# Interface mutations in a minibinder against a glycerol uptake antiterminator

A lone phenylalanine on a β-strand marks the binding site on the glycerol uptake operon antiterminator regulatory protein from Bacillales. The site also includes a methionine and loops bearing aliphatic, polar and charged side chains. The starting design is a helical minibinder of 64 residues.

Target sequence: MNKEADFLQQLGQDRLIASIKSPKNLEQFIETEIQAAFLLTGNISVIKRYVDLLKQHNRTVFLHVEKIPGISYDREGLKFLAKFVKPTGIVTTKSSLINYAKQEGLVAIQRLFLVDTDAVAQGLKTVQDIKPDALELMPGLIPEMIEKVVKKTSIPIITGGLIQNESHIQAALKAGATAVSTGKSWLWKKYE

Starting binder sequence: MSREEKLRIAKELVEKWIETKDPKVLEELYEKFPDEEIVLKVAVESYKQTGDKEEVIDFLSDFF

This is the structural model for those sequences.
């Protein structure tokens, strides 16, 4: 079974991705049963060590290409991540990096901001051509827009941003998101 | 306006509103960022519900 299918299957079981924003969060995450994390802390000097630790605990880990100090936000930085850091995948707003990430064997998540209905519709057209493995919608607090996106694509939907309680999570899941991401460690559990 | 400059201004206005609770500050925020108004209103409402300034500022940093 390929890496993308395994990730998506587990994501549908947990319904949650942990957004790790500090080393303390990393320690807290390891103690949960949640499989997937967005690793949002660390620079070039420590990022491999953090990824290795999470992989040693059998977790799937995603990096935001844009958010790692010391690593260029382009194809060469992505190549470094793929060859030497070896996360499970990446998240990026830059659609031009999605195909390259997939060529390097990374799971590739495209981020899209829910600015207005026309901008979302245009972004969705671009995403249909590029075919990321999943789409992350932000913020996670606009369930009617999430629902509209889910109805227009077969690409699995993750949502996050400003998710701070279980009511937020349940609203996003009801709108059709496969999973919700949050940095609030007390929410790091499985959801229906 | 550059993305960096937009972020700086948006952060300043949100922080000022959090400190003062002056609705004119929010009016200025929405006037300066009309295309982003929906997202900014969601972020403001999130702060009203939770009081978590850091979560809102982190979101703005991702957004801009």
């Amino acid at each position: 079974m390929n890496k993308e299918a395994d990730f998506l299957q587990q994501l549908g079981q947990d319904r949650l991705i942990a957004s790790i924003k500090s080393p303390k969060n990393l320690e807290q995450f390891i103690e949960t049963e949640i499989q997937a994390a967005f690793l949002l802390t660390g620079n070039i000097s420590v990022i491999k060590r953090y990824v290795d630790l999470l992989k040693q605990h059998n977790r799937t880990v995603f990096l935001h290409v844009e958010k790692i100090p010391g690593i260029s936000y382009d194809r060469e930085g992505l190549k470094f991540l793929a060859k030497f850091v070896k996360p499970t995948g990446i998240v990026t707003t830059k659609s031009s990096l999605i195909n390259y990430a997939k060529q390097e064997g990374l799971v590739a998540i495209q981020r899209l901001f829910l600015v207005d209905t026309d901008a979302v519709a245009q972004g969705l057209k671009t995403v249909q051509d590029i075919k990321p493995d999943a789409l992350e919608l932000m913020p996670g607090l606009i369930p009617e827009m999430i629902e509209k996106v889910v109805k227009k694509t077969s690409i699995p939907i993750i949502t996050g941003g400003l998710i701070q309680n279980e009511s937020h999570i349940q609203a996003a899941l009801k709108a059709g998101a496969t999973a919700v991401s949050t940095g609030k460690s007390w929410l790091w559990k499985k959801y229906e | 306006m550059s993305r960096e400059e937009k972020l700086r201004i948006a952060k300043e206005l949100v922080e000022k509103w959090i400190e003062t609770k002056d609705p004119k500050v929010l009016e200025e925020l929405y006037e300066k960022f009309p295309d982003e108004e929906i997202v900014l209103k969601v972020a403001v409402e999130s702060y009203k519900q939770t009081g978590d300034k850091e979560e809102v500022i982190d979101f703005l940093s991702d957004f801009f």

All structures and binding outcomes here are computed rather than measured. Each candidate is made from, and compared with, the baseline, meaning the best design so far. Mutations always refer to the binder.

## V42W + F63N

V42W + F63N is predicted to be severely damaging, and the starting design remains the baseline. There, V42 in binder helix 3 rests against target P139, L141 and I142, while F63 in helix 4 meets target F113 and V115. The candidate cannot be placed reliably on the target. Tryptophan may be too bulky and asparagine too polar for these hydrophobic surfaces, but their effects cannot be separated.

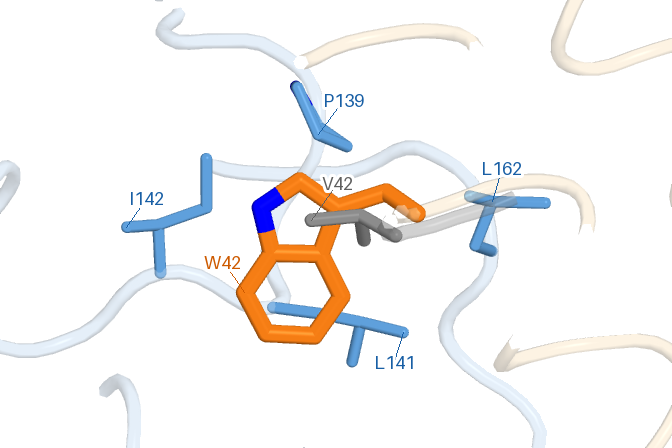
V42W is laid onto the baseline pose near target P139, L141, I142 and L162, with the old side chain gray, the new one orange and target residues blue. Only one of the repeated predictions is pictured each time, with dashes for its possible hydrogen bonds; the text counts only contacts that most of the models share.

## F63L

The F63L candidate is predicted to bind more tightly and becomes the baseline. Leucine keeps the contact with target F113 but gives up V115. Elsewhere, binder I38 picks up target V115, binder V39 reaches target L114, and binder R3 forms a salt bridge with target E66. A smaller side chain that is still hydrophobic may let helix 3 settle closer.

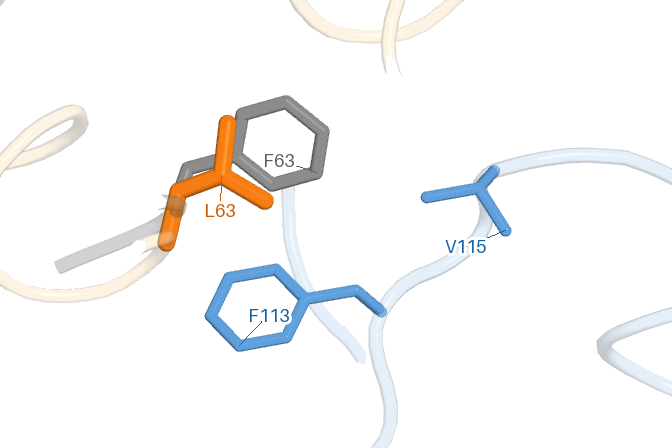
F63L is shown with target F113 and V115.

## D35V + D62E

D35V + D62E is predicted to be advantageous, and both mutations are carried forward. In helix 3, binder D35 grazes target V115 and D116, whereas valine grazes only V115. In helix 4, binder E62 preserves the salt bridge to target R111 and the contact with M138, but leaves F113. Binder R3 loses its bridge to target E66, and binder D52 its contact with target Q164. The contacts offer no clear explanation, although removing a negative charge near target D116 may help.

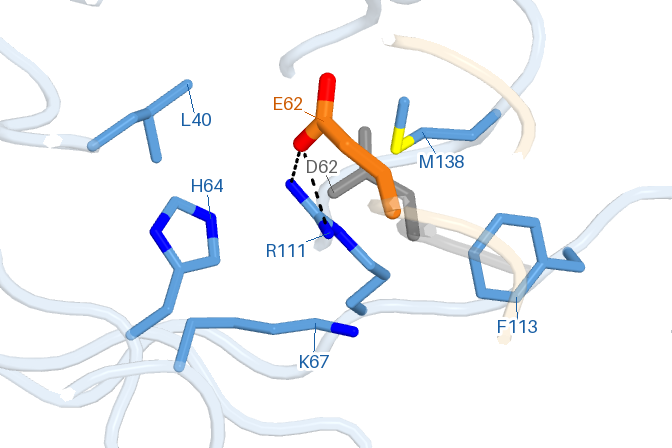
D62E is shown among target L40, H64, K67, R111, F113 and M138.

## V56I + F59E

With V56I + F59E, the design is predicted to bind far more weakly, so neither mutation is kept. Both lie in helix 4, where binder V56 only brushes target L162 but binder F59 lies against target M138, P139 and L162. No dependable bound arrangement emerges for the candidate. Burying a carboxylate on this nonpolar patch is a plausible cause, though V56I may contribute.

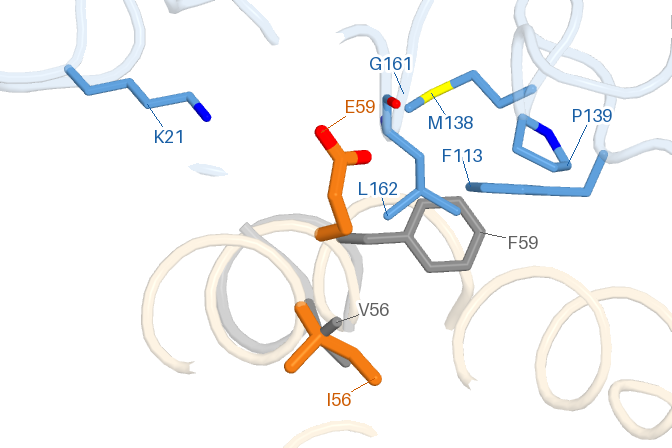
V56I + F59E is laid onto the baseline pose near target K21, F113, M138, P139, G161 and L162.

## E55N

E55N is predicted to be tolerated, with essentially no change, and the baseline stands. Binder E55, in helix 4, contacts target L162 and Q164, hydrogen-bonds to the L162 backbone and forms a salt bridge with K184. Asparagine gives up the bridge but touches target L162 and K184, and hydrogen-bonds to Q164 and the backbones of L162 and I163. Binder D52 replaces S46 and T50 as a hydrogen-bond partner of target Q164, and binder S46 also leaves target L162. The new polar contacts may offset the losses.

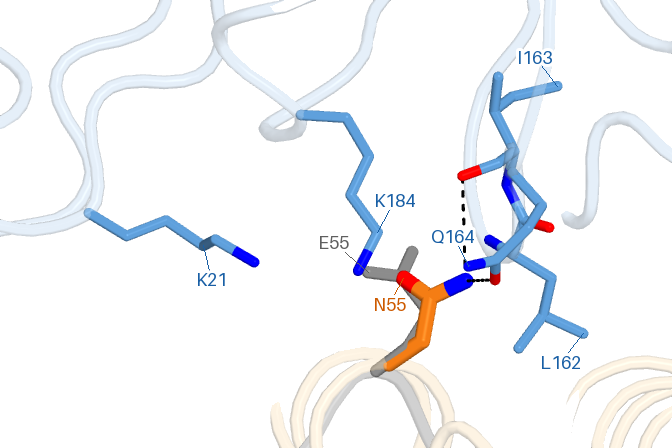
E55N is shown with target K21, L162, I163, Q164 and K184.

## V39I + Q49E

Tighter binding is predicted for V39I + Q49E, which becomes the baseline. Both positions are in helix 3. Isoleucine retains valine's contacts with target L114, V115 and P139 and extends to F113, suggesting that its extra carbon fills spare hydrophobic space. Binder Q49 has no consistent partner, while glutamate lightly touches target N165 and H168. Either mutation could account for the gain.

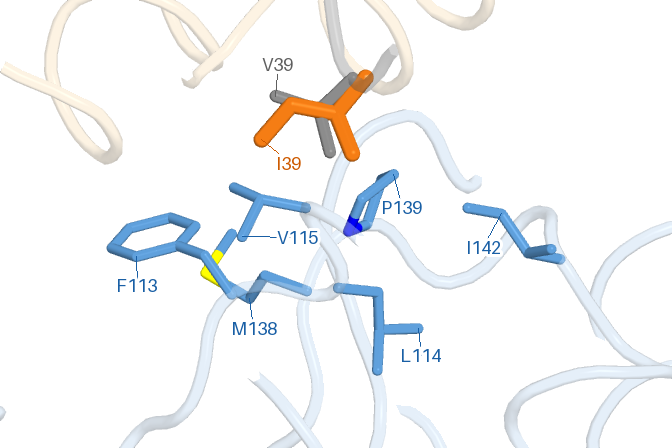
V39I is shown with target F113, L114, V115, M138, P139 and I142.

## F59W

F59W is predicted to be damaging, and phenylalanine stays. Tryptophan still meets target M138, P139 and L162 and adds F113 and G161, but binder A43 loses contact with target L162. The larger ring may hold helix 3 away from the surface, so touching more of the target need not mean a better fit.

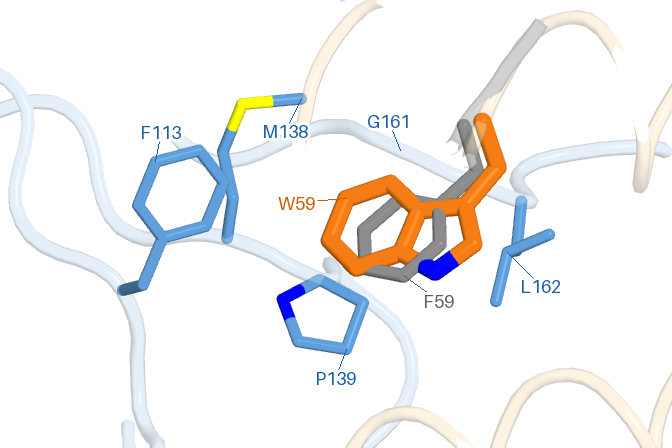
F59W is shown with target F113, M138, P139, G161 and L162.

## E55D + D58E

The helix 4 pair E55D + D58E is predicted to weaken binding and is set aside. Both salt bridges survive, from binder position 55 to target K184 and from position 58 to target K21. However, binder D55 loses the hydrogen bond to the target L162 backbone, and binder E58 no longer lies snugly against target K21. Target Q164 now hydrogen-bonds to binder D52 and D55 instead of S46 and T50. Since charge is unchanged, side-chain length appears to matter at one or both positions.

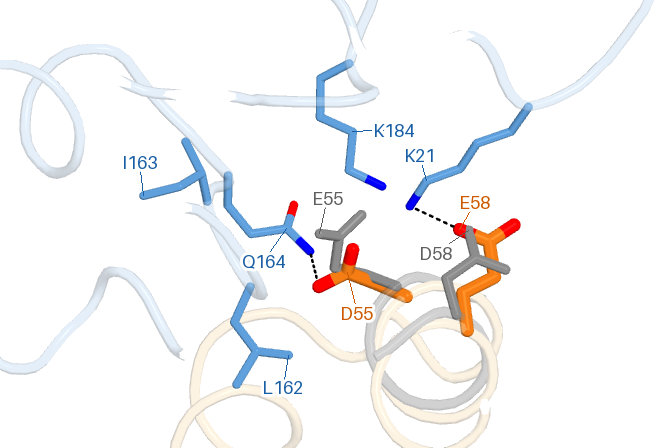
E55D + D58E is shown with target K21, L162, I163, Q164 and K184.

## S61G

S61G is predicted to be tolerated but brings no gain, so the baseline keeps serine. This helix 4 position hydrogen-bonds to target K67 through its backbone, which glycine also does, probably explaining the neutral outcome. Binder F59 additionally touches target G161.

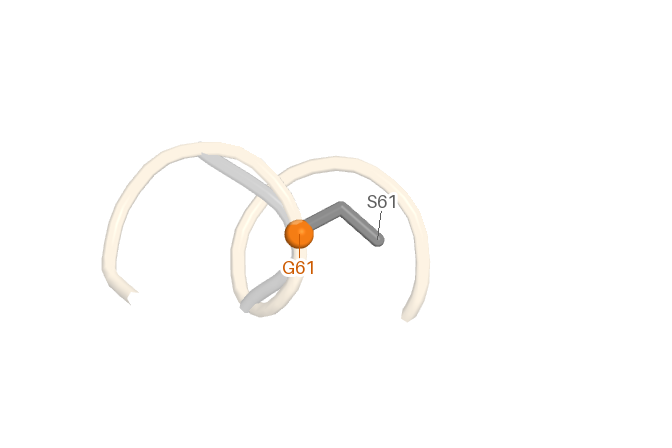
S61G is shown with no target residue near enough to be drawn.

## I39T

The I39T candidate is predicted to bind more weakly, and isoleucine is retained. Binder I39 spans target F113, L114, V115 and P139, whereas threonine reaches only P139. A shorter, more polar side chain probably covers this hydrophobic patch poorly. An added contact between binder F59 and target G161 does not compensate.

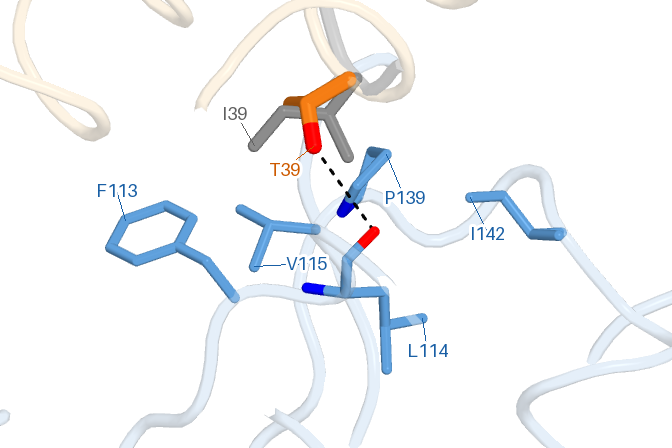
I39T is shown with target F113, L114, V115, P139 and I142.

## D52N + D58N

D52N + D58N is predicted to be strongly damaging and is not adopted. Binder D52, in the loop before helix 4, forms a salt bridge with target K184, while its replacement contacts and hydrogen-bonds to target Q164. Binder D58 lies against target K21 in another salt bridge, whereas asparagine scarcely reaches it. Binder F59 again gains target G161. Because these mutations remove charge while nearly preserving size, lost pairing with the lysines is the likely cause, though the share of each is unknown.

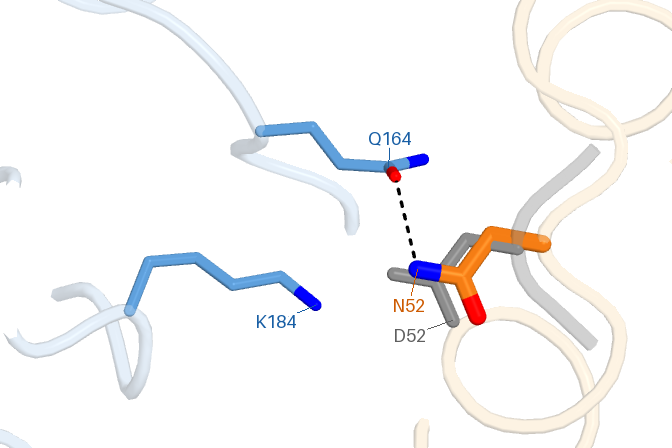
D52N is shown with target Q164 and K184.

## R3A + E55R

Much weaker binding is predicted for R3A + E55R, leaving the baseline unchanged. The candidate's position on the target is too uncertain to assign contacts. In the baseline, R3 in binder helix 1 sits near the like-charged target K67, so its removal has no obvious cost. Arginine at binder position 55 would put a long, positive side chain beside target K184 and could break the hydrogen bond to the L162 backbone. That is the likelier explanation, but neither mutation is tested alone.

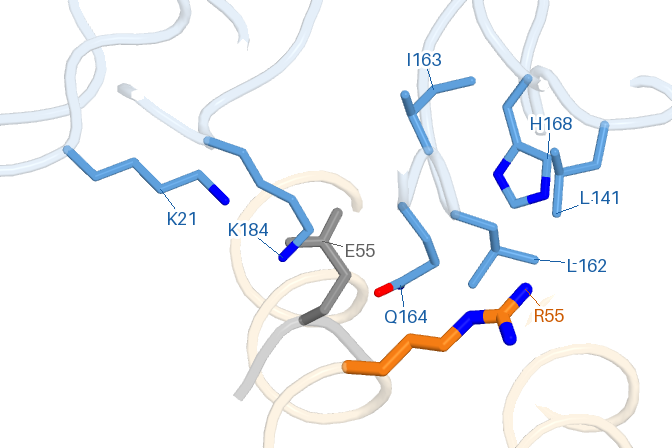
E55R is shown with target K21, L141, L162, I163, Q164, H168 and K184.

## S46F + E62Y

S46F + E62Y is predicted to be highly damaging and is discarded. In helix 3, phenylalanine touches target L162 and Q164 but cannot reproduce serine's hydrogen bond to Q164. Tyrosine at binder position 62 meets target L40 and K67, abandoning M138 and the salt bridge to R111. Binder F59 gains target G161, but binder A43 loses target L162, and the hydrogen bonds from binder T50 to target Q164 and binder E55 to the target backbone disappear. The bulky rings may both remove polar interactions and displace their neighbours.

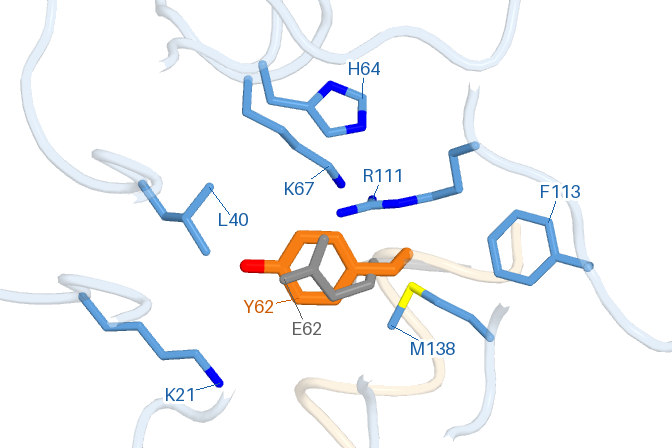
E62Y is shown among target K21, L40, H64, K67, R111, F113 and M138.

## I38M + D52Y

The I38M + D52Y candidate is predicted to bind more weakly and is not kept. In helix 3, methionine makes firmer contact with target V115 than isoleucine does. Tyrosine at binder position 52 loses the salt bridge to target K184 and only skims Q164, while binder D58 loses its close packing with target K21. Poorer engagement of the lysines may outweigh any benefit from methionine.

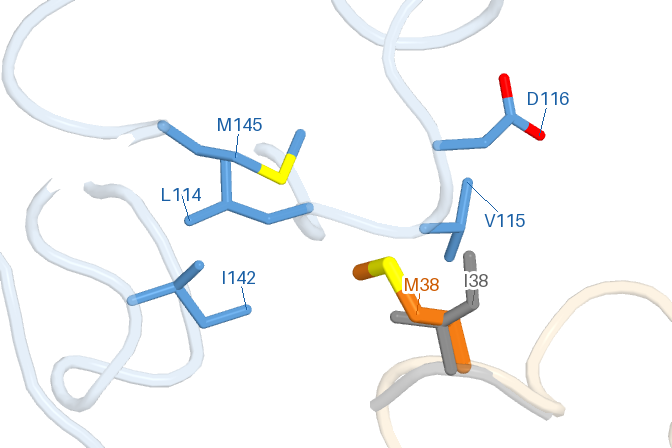
I38M is shown with target L114, V115, D116, I142 and M145.

## R3Y

R3Y is predicted to be tolerated, performing about as well as the baseline, which stays in place. Tyrosine removes the positive charge near target K67 but finds no lasting partner. This helix 1 position appears peripheral to the interface.

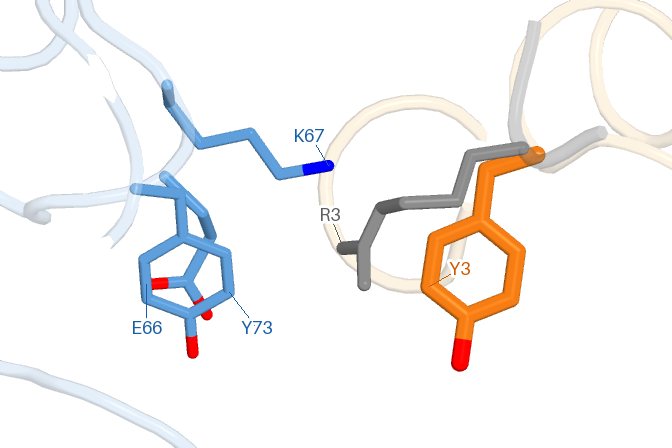
R3Y is shown with target E66, K67 and Y73.

## D35V + V39I + Q49E + D62E + F63L

The best design overall carries D35V + V39I + Q49E + D62E + F63L. It is predicted to bind far more tightly than the starting design, and its interface is modelled with confidence.

Final binder sequence: MSREEKLRIAKELVEKWIETKDPKVLEELYEKFPVEEIILKVAVESYKETGDKEEVIDFLSELF

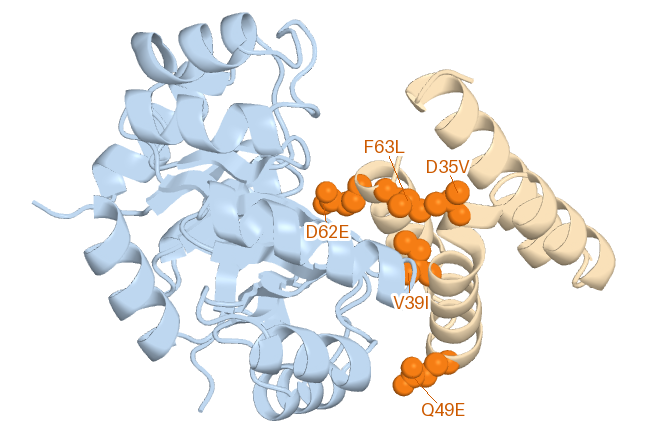
The whole final complex is shown with the target pale blue, the binder pale orange and the side chains that differ from the start as orange spheres.

## What the target asks of a binder

The predictions favor a closely fitted hydrophobic center on binder helices 3 and 4. Binder I39, V42, A43, F59 and L63 together cover target F113, L114, V115, M138, P139, L141, I142 and L162. Single mutations support isoleucine over threonine at binder position 39, phenylalanine over tryptophan at 59, and leucine over phenylalanine at 63.

Around this center, they favor acidic residues facing basic ones: binder D52, D58 and E62 pair with target K184, K21 and R111, respectively, although the evidence comes from paired mutations. Binder position 55 accepts glutamate or asparagine, both of which hydrogen-bond to the target L162 backbone. Small polar residues at binder positions 46 and 50 suit target Q164, though other partners can apparently replace their hydrogen bonds. Binder positions 3 and 61 tolerate the single changes tried.

The predictions argue against polar or oversized side chains in the hydrophobic center and against removing the acids that face the lysines. More tentatively, they also disfavor a positive charge at binder position 55 and aromatic rings at positions 46 and 62.